# A Minibinder for the Rhs Protein of *Thauera*

The target is the type IV secretion protein Rhs from *Thauera*; the chain shown may be one domain of it.

Target sequence: MWKFEYDAHGNLVASQTPEQAKVSTRSTYRYDPALHGLLAGRSVPGSGSAGQSVSYARNALGQVTRAETRDGAGNLVVAYDYQYDAAHRVVRIVDSRGGKALDYAWTPAGRLASTTLDGHVWRFQYDGVGRLAAIVAPNGATIEMKLLQSRARLFLR

Starting binder, the first template: MKDFEEKARKLLEALKRAKEDEDFTLTDPHAFLFEALKLALDFEDHDPEEAYRFFREIMKVLL

Backbone model:
Amino acid sequence: MWKFEYDAHGNLVASQTPEQAKVSTRSTYRYDPALHGLLAGRSVPGSGSAGQSVSYARNALGQVTRAETRDGAGNLVVAYDYQYDAAHRVVRIVDSRGGKALDYAWTPAGRLASTTLDGHVWRFQYDGVGRLAAIVAPNGATIEMKLLQSRARLFLR
Amino acid sequence: MKDFEEKARKLLEALKRAKEDEDFTLTDPHAFLFEALKLALDFEDHDPEEAYRFFREIMKVLL
Repeated sequence: MWKFEYDAHGNLVASQTPEQAKVSTRSTYRYDPALHGLLAGRSVPGSGSAGQSVSYARNALGQVTRAETRDGAGNLVVAYDYQYDAAHRVVRIVDSRGGKALDYAWTPAGRLASTTLDGHVWRFQYDGVGRLAAIVAPNGATIEMKLLQSRARLFLR
Repeated sequence: MKDFEEKARKLLEALKRAKEDEDFTLTDPHAFLFEALKLALDFEDHDPEEAYRFFREIMKVLL
């Protein structure tokens, strides 16, 4: 049975899956007091190296500027640093493990035009109603999307 | 080969669970894209059809 705990503001502060109950552990959640209930961190206990915690730093608009993942011993596993343009759209994410960056380009309409990683460019093409119709891989190959399958919600805005 | 398939399955499963949560307070859709792109590029030389099929499934959810 899943179990949930909430603070006085109604924010989820702990959760327990049936598997976690078997070992008497639970996940915990922290919130940014200045940004009104925005998640500041999550800790998932685990055996050995499987334990994880994530913490978030945010700008004044509540957008994530840095996300850090640490293992059960507290060692940094990875950090992502986020950069935004004047329209508050993400344009670059930097991976702490060697400094690789994912760059974003946006159409004037606000749709994702391309992503670039290590000089490899993925381009996105849209149909007349704005649905993703094709992806062009870095080698030029076109990956066609079927219209019925392009009804998925957009998370990248 | 089998390593790619397992990693791709784990990313897709994690993304499905994230989508079922209503908002982007789920861990990070941009980090999912970043990891998916790294995986697709690493595997492209071995089996480009599999790498592209994997990436298409990711983008059906993100876009």

Every structure and every verdict below is a prediction model's opinion of the interface, and nothing here has been measured in a lab.

## H30M and E35Y

Both mutations fall on helix 2 of the binder. In the template, H30 touches the target's V90, I93 and Y104 and hydrogen-bonds to Y104. E35 hydrogen-bonds to the target's Y80 and forms a salt bridge with R97, though it also sits near D95, a like charge.

Let's talk about H30M with E35Y: the pair is predicted to hurt binding badly. The model settles on no reliable placement, so there are no new contacts to read. One plausible factor is that methionine and tyrosine cannot replace the charge E35 offers R97. The template stays as it is.

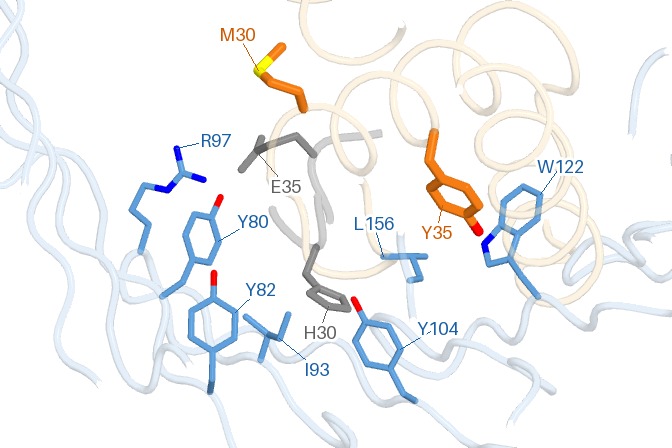
Close-up of H30M and E35Y laid onto the template's pose, with old side chains gray, new ones orange and target residues Y80, Y82, I93, R97, Y104, W122 and L156 blue. These views use one predicted model apiece and draw its polar contacts as dashes; a bond that most other predictions lack is treated as absent in the text.

## K38N, E44R, F55A and L62E

On helix 2, K38 forms a salt bridge with the target's D95 and rests against L117, while E44 only grazes N139. On helix 3, F55 touches the target's W122, F124 and I135, and L62 touches F155.

For this variant, the interface with the target is predicted to be worse. The whole pose shifts. N38 hydrogen-bonds to K100 instead, R44 gains a hydrogen bond to H120, A55 keeps only W122, and E62 has no lasting contact. Alanine's small side chain probably fills less of the greasy space F55 occupied, but four mutations share this result. The template is unchanged.

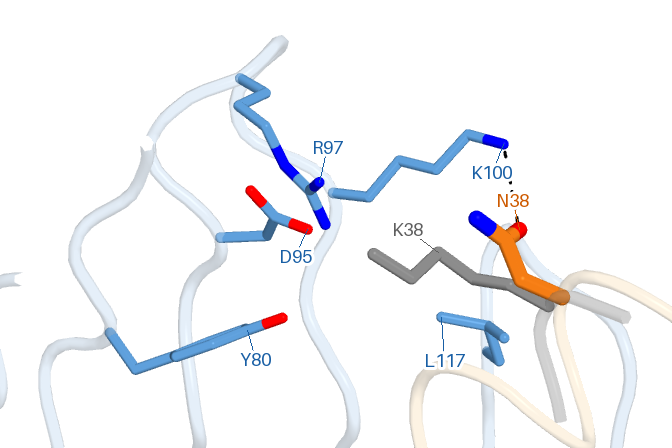
Close-up of K38N with target residues Y80, D95, R97, K100 and L117.

## K38Y and V61F

K38 is tested again, this time with V61 on helix 3, which has only a marginal contact with the target's F155.

In this variant, the interaction with the target is predicted to be weakened. Y38 does reach D95 with a hydrogen bond and also touches K100 and L117, while F61 finds no steady partner. Tyrosine is uncharged, so the salt bridge to D95 is gone, which may be part of the cost. The template carries on unaltered.

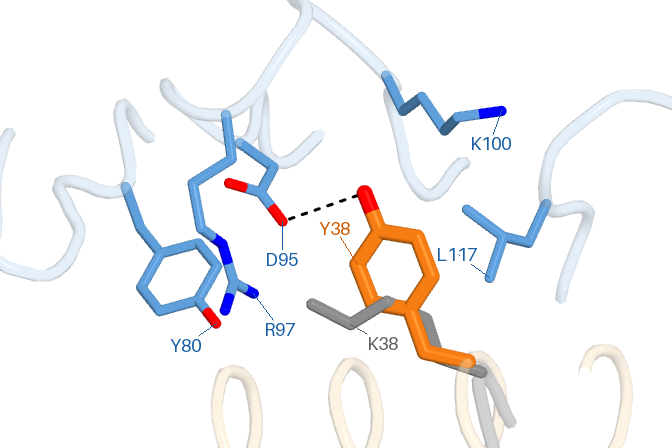
Close-up of K38Y with target residues Y80, D95, R97, K100 and L117.

## D21A, L33I, F55L and K60E

D21, in a loop, has no steady target contact. L33 on helix 2 touches the target's L102 and Y104. On helix 3, F55 touches W122, F124 and I135, and K60 lies against M145.

With these four mutations, the binder is expected to bind more tightly. I33 now meets L156, L55 keeps W122 alone, E60 stays on M145, and A21 just brushes F4. Nearby, the binder's R17 reaches W2 and L37 reaches T115. These contacts don't single out a cause. All four mutations enter the template.

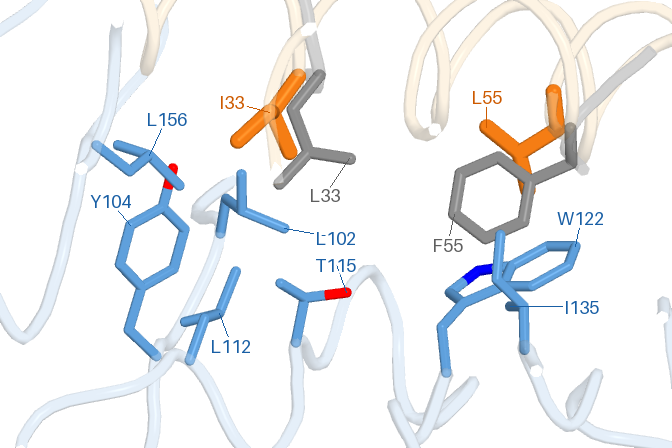
Close-up of L33I and F55L with target residues L102, Y104, L112, T115, W122, I135 and L156.

## D23S and A40N

D23 lies in a loop and A40 on helix 2. Neither has a steady contact with the target.

From what the model says, D23S with A40N likely diminishes binding severely. It offers no trustworthy pose, and since neither old residue was doing visible work at the interface, the contacts don't explain the drop. The template remains.

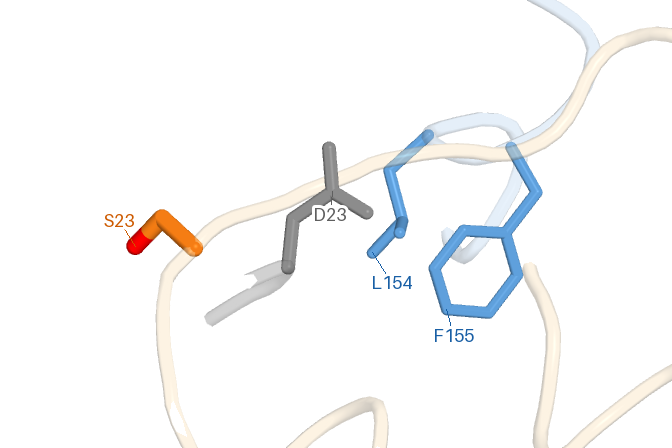
Close-up of D23S laid onto the template's pose, with target residues L154 and F155.

## I33T, E35Q, V61I and L63K

I33 touches the target's L156, and V61 touches F155. E35 has its hydrogen bond to Y80 and salt bridge with R97. L63, in the loop after helix 3, nestles among L112, F124, L132 and L156.

Let's talk about this set: it is predicted to hurt binding badly, again without a dependable pose. Lysine at 63 would put a charge among greasy target residues, a likely problem, though the other three mutations could contribute. None is kept.

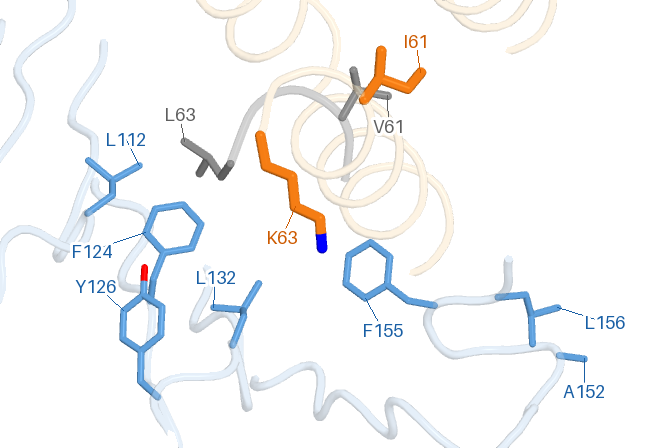
Close-up of L63K and V61I with target residues L112, F124, Y126, L132, A152, F155 and L156.

## E44M and E60M

E44 sits near the end of helix 2, barely meeting the target's N139. E60, on helix 3, lies against M145.

For the E44M and E60M variant, the interface is predicted to be far worse, and the model commits to no pose. Both mutations swap a negative charge for a neutral, greasy side chain, but the template's few contacts here don't show why that costs so much. The template holds.

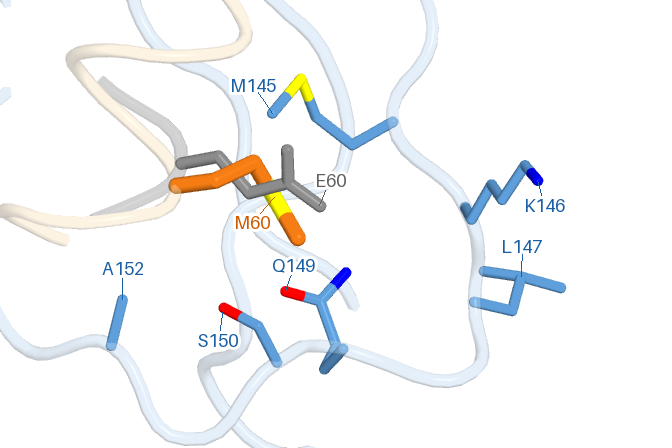
Close-up of E60M with target residues M145, K146, L147, Q149, S150 and A152.

## L41D and L63F

L41 on helix 2 touches the target's L117 and H120. L63 still sits among L112, F124, L132 and L156.

In this variant, the interaction with the target is predicted to be strengthened. D41 hydrogen-bonds to H120, despite having the like-charged D118 nearby. F63 touches F124, Y126, L132 and F155, and its backbone hydrogen-bonds to R153. A broad aromatic ring plausibly suits this greasy, aromatic patch. E35 loses its salt bridge with R97 along the way. Both mutations join the template.

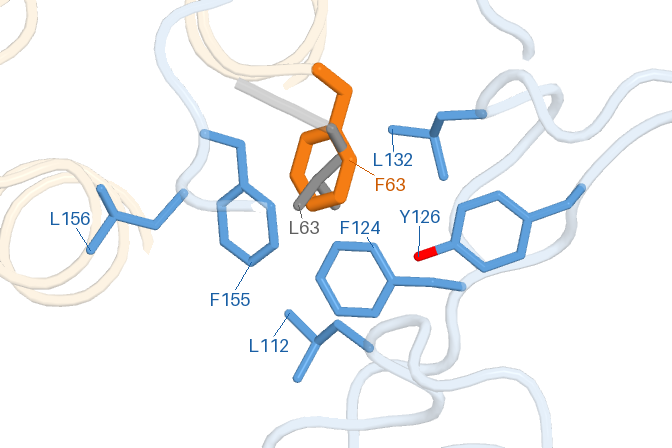
Close-up of L63F with target residues L112, F124, Y126, L132, F155 and L156.

## F24I, F34V, E35M and D41L

F24, in a loop, touches the target's A152, R153 and L154. F34 on helix 2 is surrounded by Y80, I93, D95, K100, A101, L102 and L117. E35 hydrogen-bonds to Y80, and D41 to H120.

With these mutations, the binder is expected to bind far less tightly, and no pose is reliable. Valine is much smaller than phenylalanine, so it would probably leave space unfilled around position 34, but the variant can't separate that from the other changes. The template stands.

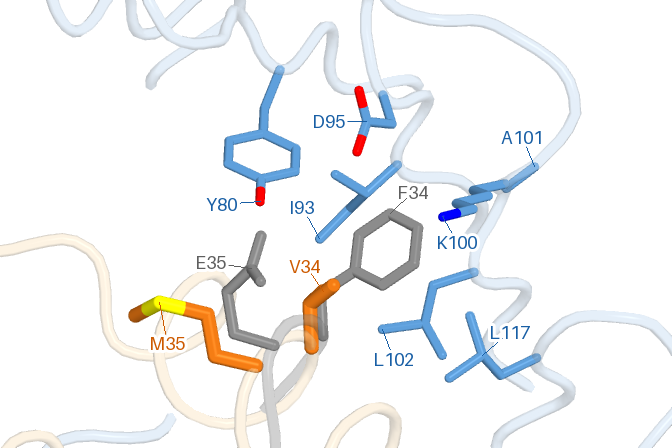
Close-up of F34V and E35M with target residues Y80, I93, D95, K100, A101, L102 and L117.

## F24S, L37T, E44S and R56H

F24 keeps the contacts just described. L37 on helix 2 touches the target's L102, T115 and W122, and E44 now hydrogen-bonds to N139. R56 on helix 3 touches I143 and M145, with the like-charged K146 close by.

From what the model says, this combination likely diminishes binding greatly, with no pose to trust. Serine and threonine are smaller and more polar than the F24 and L37 they replace, so lost greasy contact is a reasonable suspicion. The template is kept.

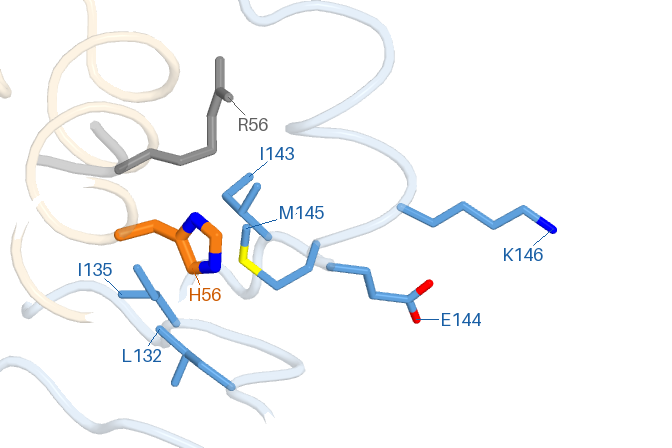
Close-up of R56H with target residues L132, I135, I143, E144, M145 and K146.

## E22P, F32Y, E44K and Y52N

E22, in a loop, and F32, on helix 2, have no steady target contact. E44 hydrogen-bonds to the target's N139. Y52 on helix 3 does too, and also touches W122, A137, A141 and I143.

Let's talk about these four together: they are predicted to help binding. P22 now touches F4 and L12, and K44 hydrogen-bonds to H120. Y32 still has no partner, and N52 keeps only I143. The new contacts at 22 and 44 may outweigh those lost at 52. All four mutations become part of the template.

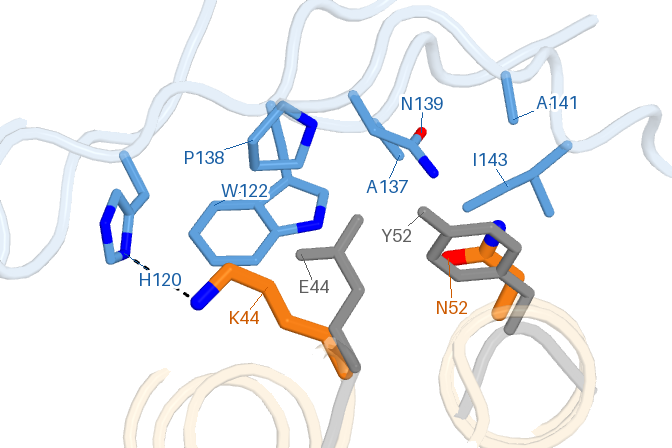
Close-up of Y52N and E44K with target residues H120, W122, A137, P138, N139, A141 and I143.

## A31V, E35T, K38E and F63Y

On helix 2, A31 touches the target's Y80, E35 hydrogen-bonds to Y80, and K38 does the same while keeping its salt bridge with D95. F63 touches F124 and L132.

For this variant, the interface is predicted to be far worse, with no settled pose. K38E would set a negative charge facing D95 where a positive one was, a likely source of repulsion, though not an isolated one. The template is untouched.

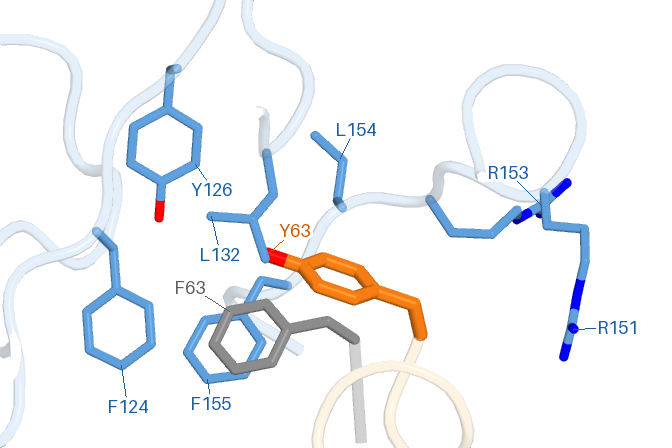
Close-up of F63Y with target residues F124, Y126, L132, R151, R153, L154 and F155.

## E20K, T25S, H30Y and K44A

E20 on helix 1 grazes the target's W2, and T25, in a loop, has no steady contact. H30 touches Y82, V90, I93, Y104 and L156 and hydrogen-bonds to Y104. K44 hydrogen-bonds to H120.

In this variant, the interaction with the target is predicted to be about preserved. K20 rests on W2 and S25 on R157, while A44 touches nothing steadily. Y30 meets V90, Y104 and W106, and its backbone hydrogen-bonds to Y104. The gains and losses may roughly cancel. With no advantage, the variant is set aside.

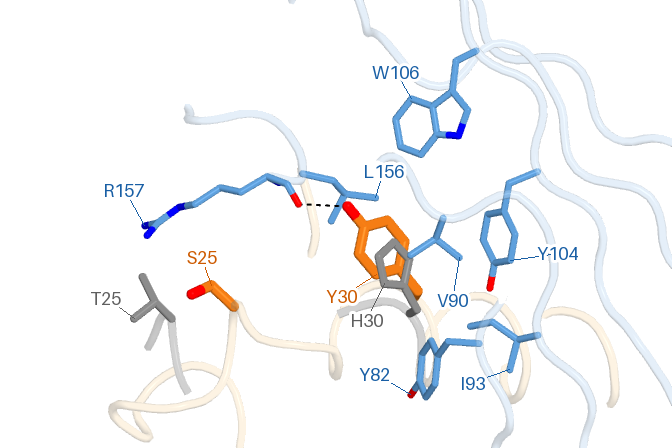
Close-up of H30Y and T25S with target residues Y82, V90, I93, Y104, W106, L156 and R157.

## N52R and E60Y

Both are on helix 3. N52 touches the target's I143. E60 touches M145 and K146, and its side chain hydrogen-bonds to the backbone of K146 and L147.

With N52R and E60Y, the binder is expected to bind far less tightly. R52 still touches I143, but Y60 meets only L148. Losing E60's negative charge beside K146, along with its hydrogen bonds, is a likely contributor. The template doesn't change.

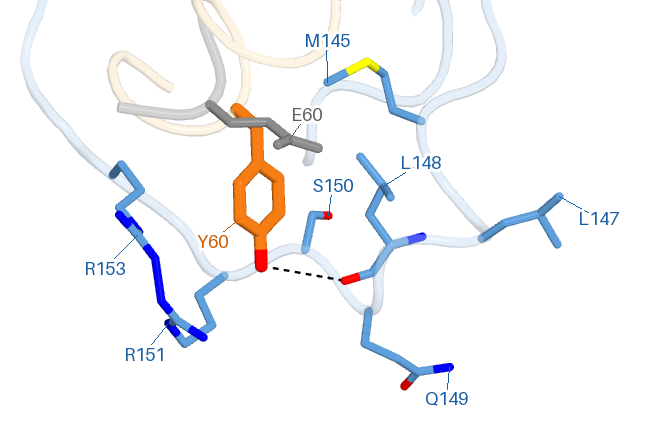
Close-up of E60Y with target residues M145, L147, L148, Q149, S150, R151 and R153.

## F24Y and L55A

F24 has no steady target contact in the current template. L55 on helix 3 touches the target's W122 and I143.

From what the model says, F24Y with L55A likely diminishes binding sharply, and no pose is dependable. Alanine offers W122 and I143 less greasy surface than leucine, which may matter here. The template remains.

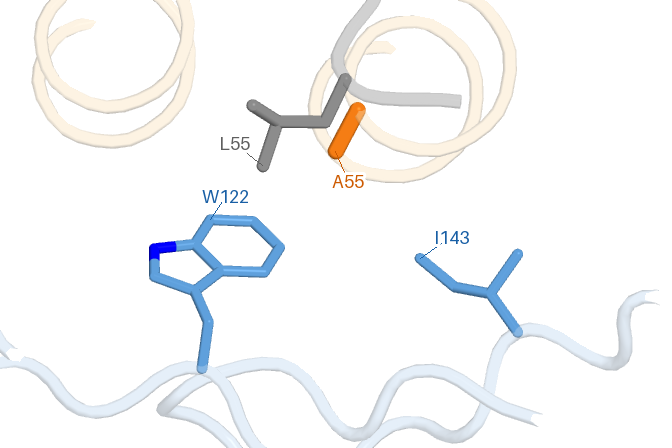
Close-up of L55A with target residues W122 and I143.

## H30Y, I33V, L55K and E60D

H30 and E60 have the contacts described above, I33 barely meets the target's L102 and Y104, and L55 touches W122 and I143.

Let's talk about this group: it is predicted to hurt binding badly, with no reliable pose. Lysine would bring a charge to L55's greasy contacts, a plausible fault, but the group can't be untangled. None of the four is adopted.

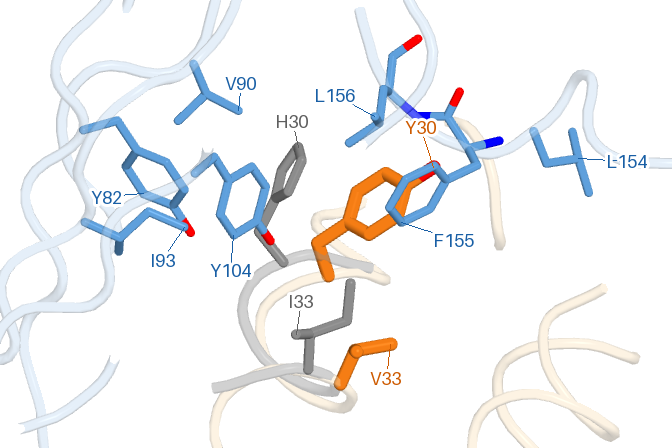
Close-up of H30Y and I33V laid onto the template's pose, with target residues Y82, V90, I93, Y104, L154, F155 and L156.

## The best design

The best design is the E22P, F32Y, E44K and Y52N variant, which also carries D21A, L33I, L41D, F55L, K60E and L63F. It is predicted to bind far better than the starting binder.

Final binder: MKDFEEKARKLLEALKRAKEAPDFTLTDPHAYIFEALKLADDFKDHDPEEANRFLREIMEVLF

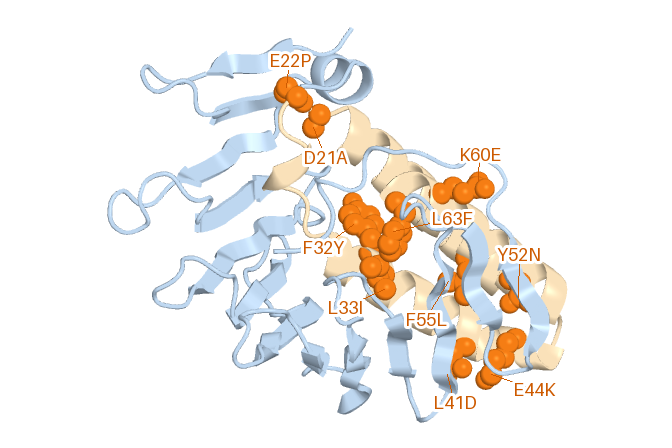
The whole final complex, target pale blue and binder pale orange, with side chains that differ from the start as orange spheres.

## What this target wants from a binder

The predictions favor a greasy core flanked by well-placed charges. On helix 2, F34 fills the center, among the target's Y80, I93, L102 and L117, and L37 extends it toward W122. The only variants that shrink these residues fare far worse, always with other mutations present.

Position 38 favors lysine, facing D95: asparagine, tyrosine and glutamate all appear in losing variants. Position 35 favors glutamate, which hydrogen-bonds to Y80; four replacements fail, each in company. At position 30 an aromatic side chain seems to suit Y104, since tyrosine roughly holds its own in one combination, though not in another.

On helix 3, position 55 favors a mid-sized greasy residue against W122; alanine and lysine appear only in losing variants. Position 60 favors glutamate near K146, while methionine, tyrosine and even aspartate accompany large losses. In the final loop, position 63 favors phenylalanine beside F124 and L132, and lysine or tyrosine there coincides with failure.

Near H120, aspartate at 41 and lysine at 44 look helpful, though K44 may be dispensable. What to avoid, then, is charge in the greasy patches, a negative charge facing D95, and undersized side chains in the core. Because most mutations were tried in groups, these are leads to test one at a time. D23S with A40N adds a caution: even positions without visible contacts can matter.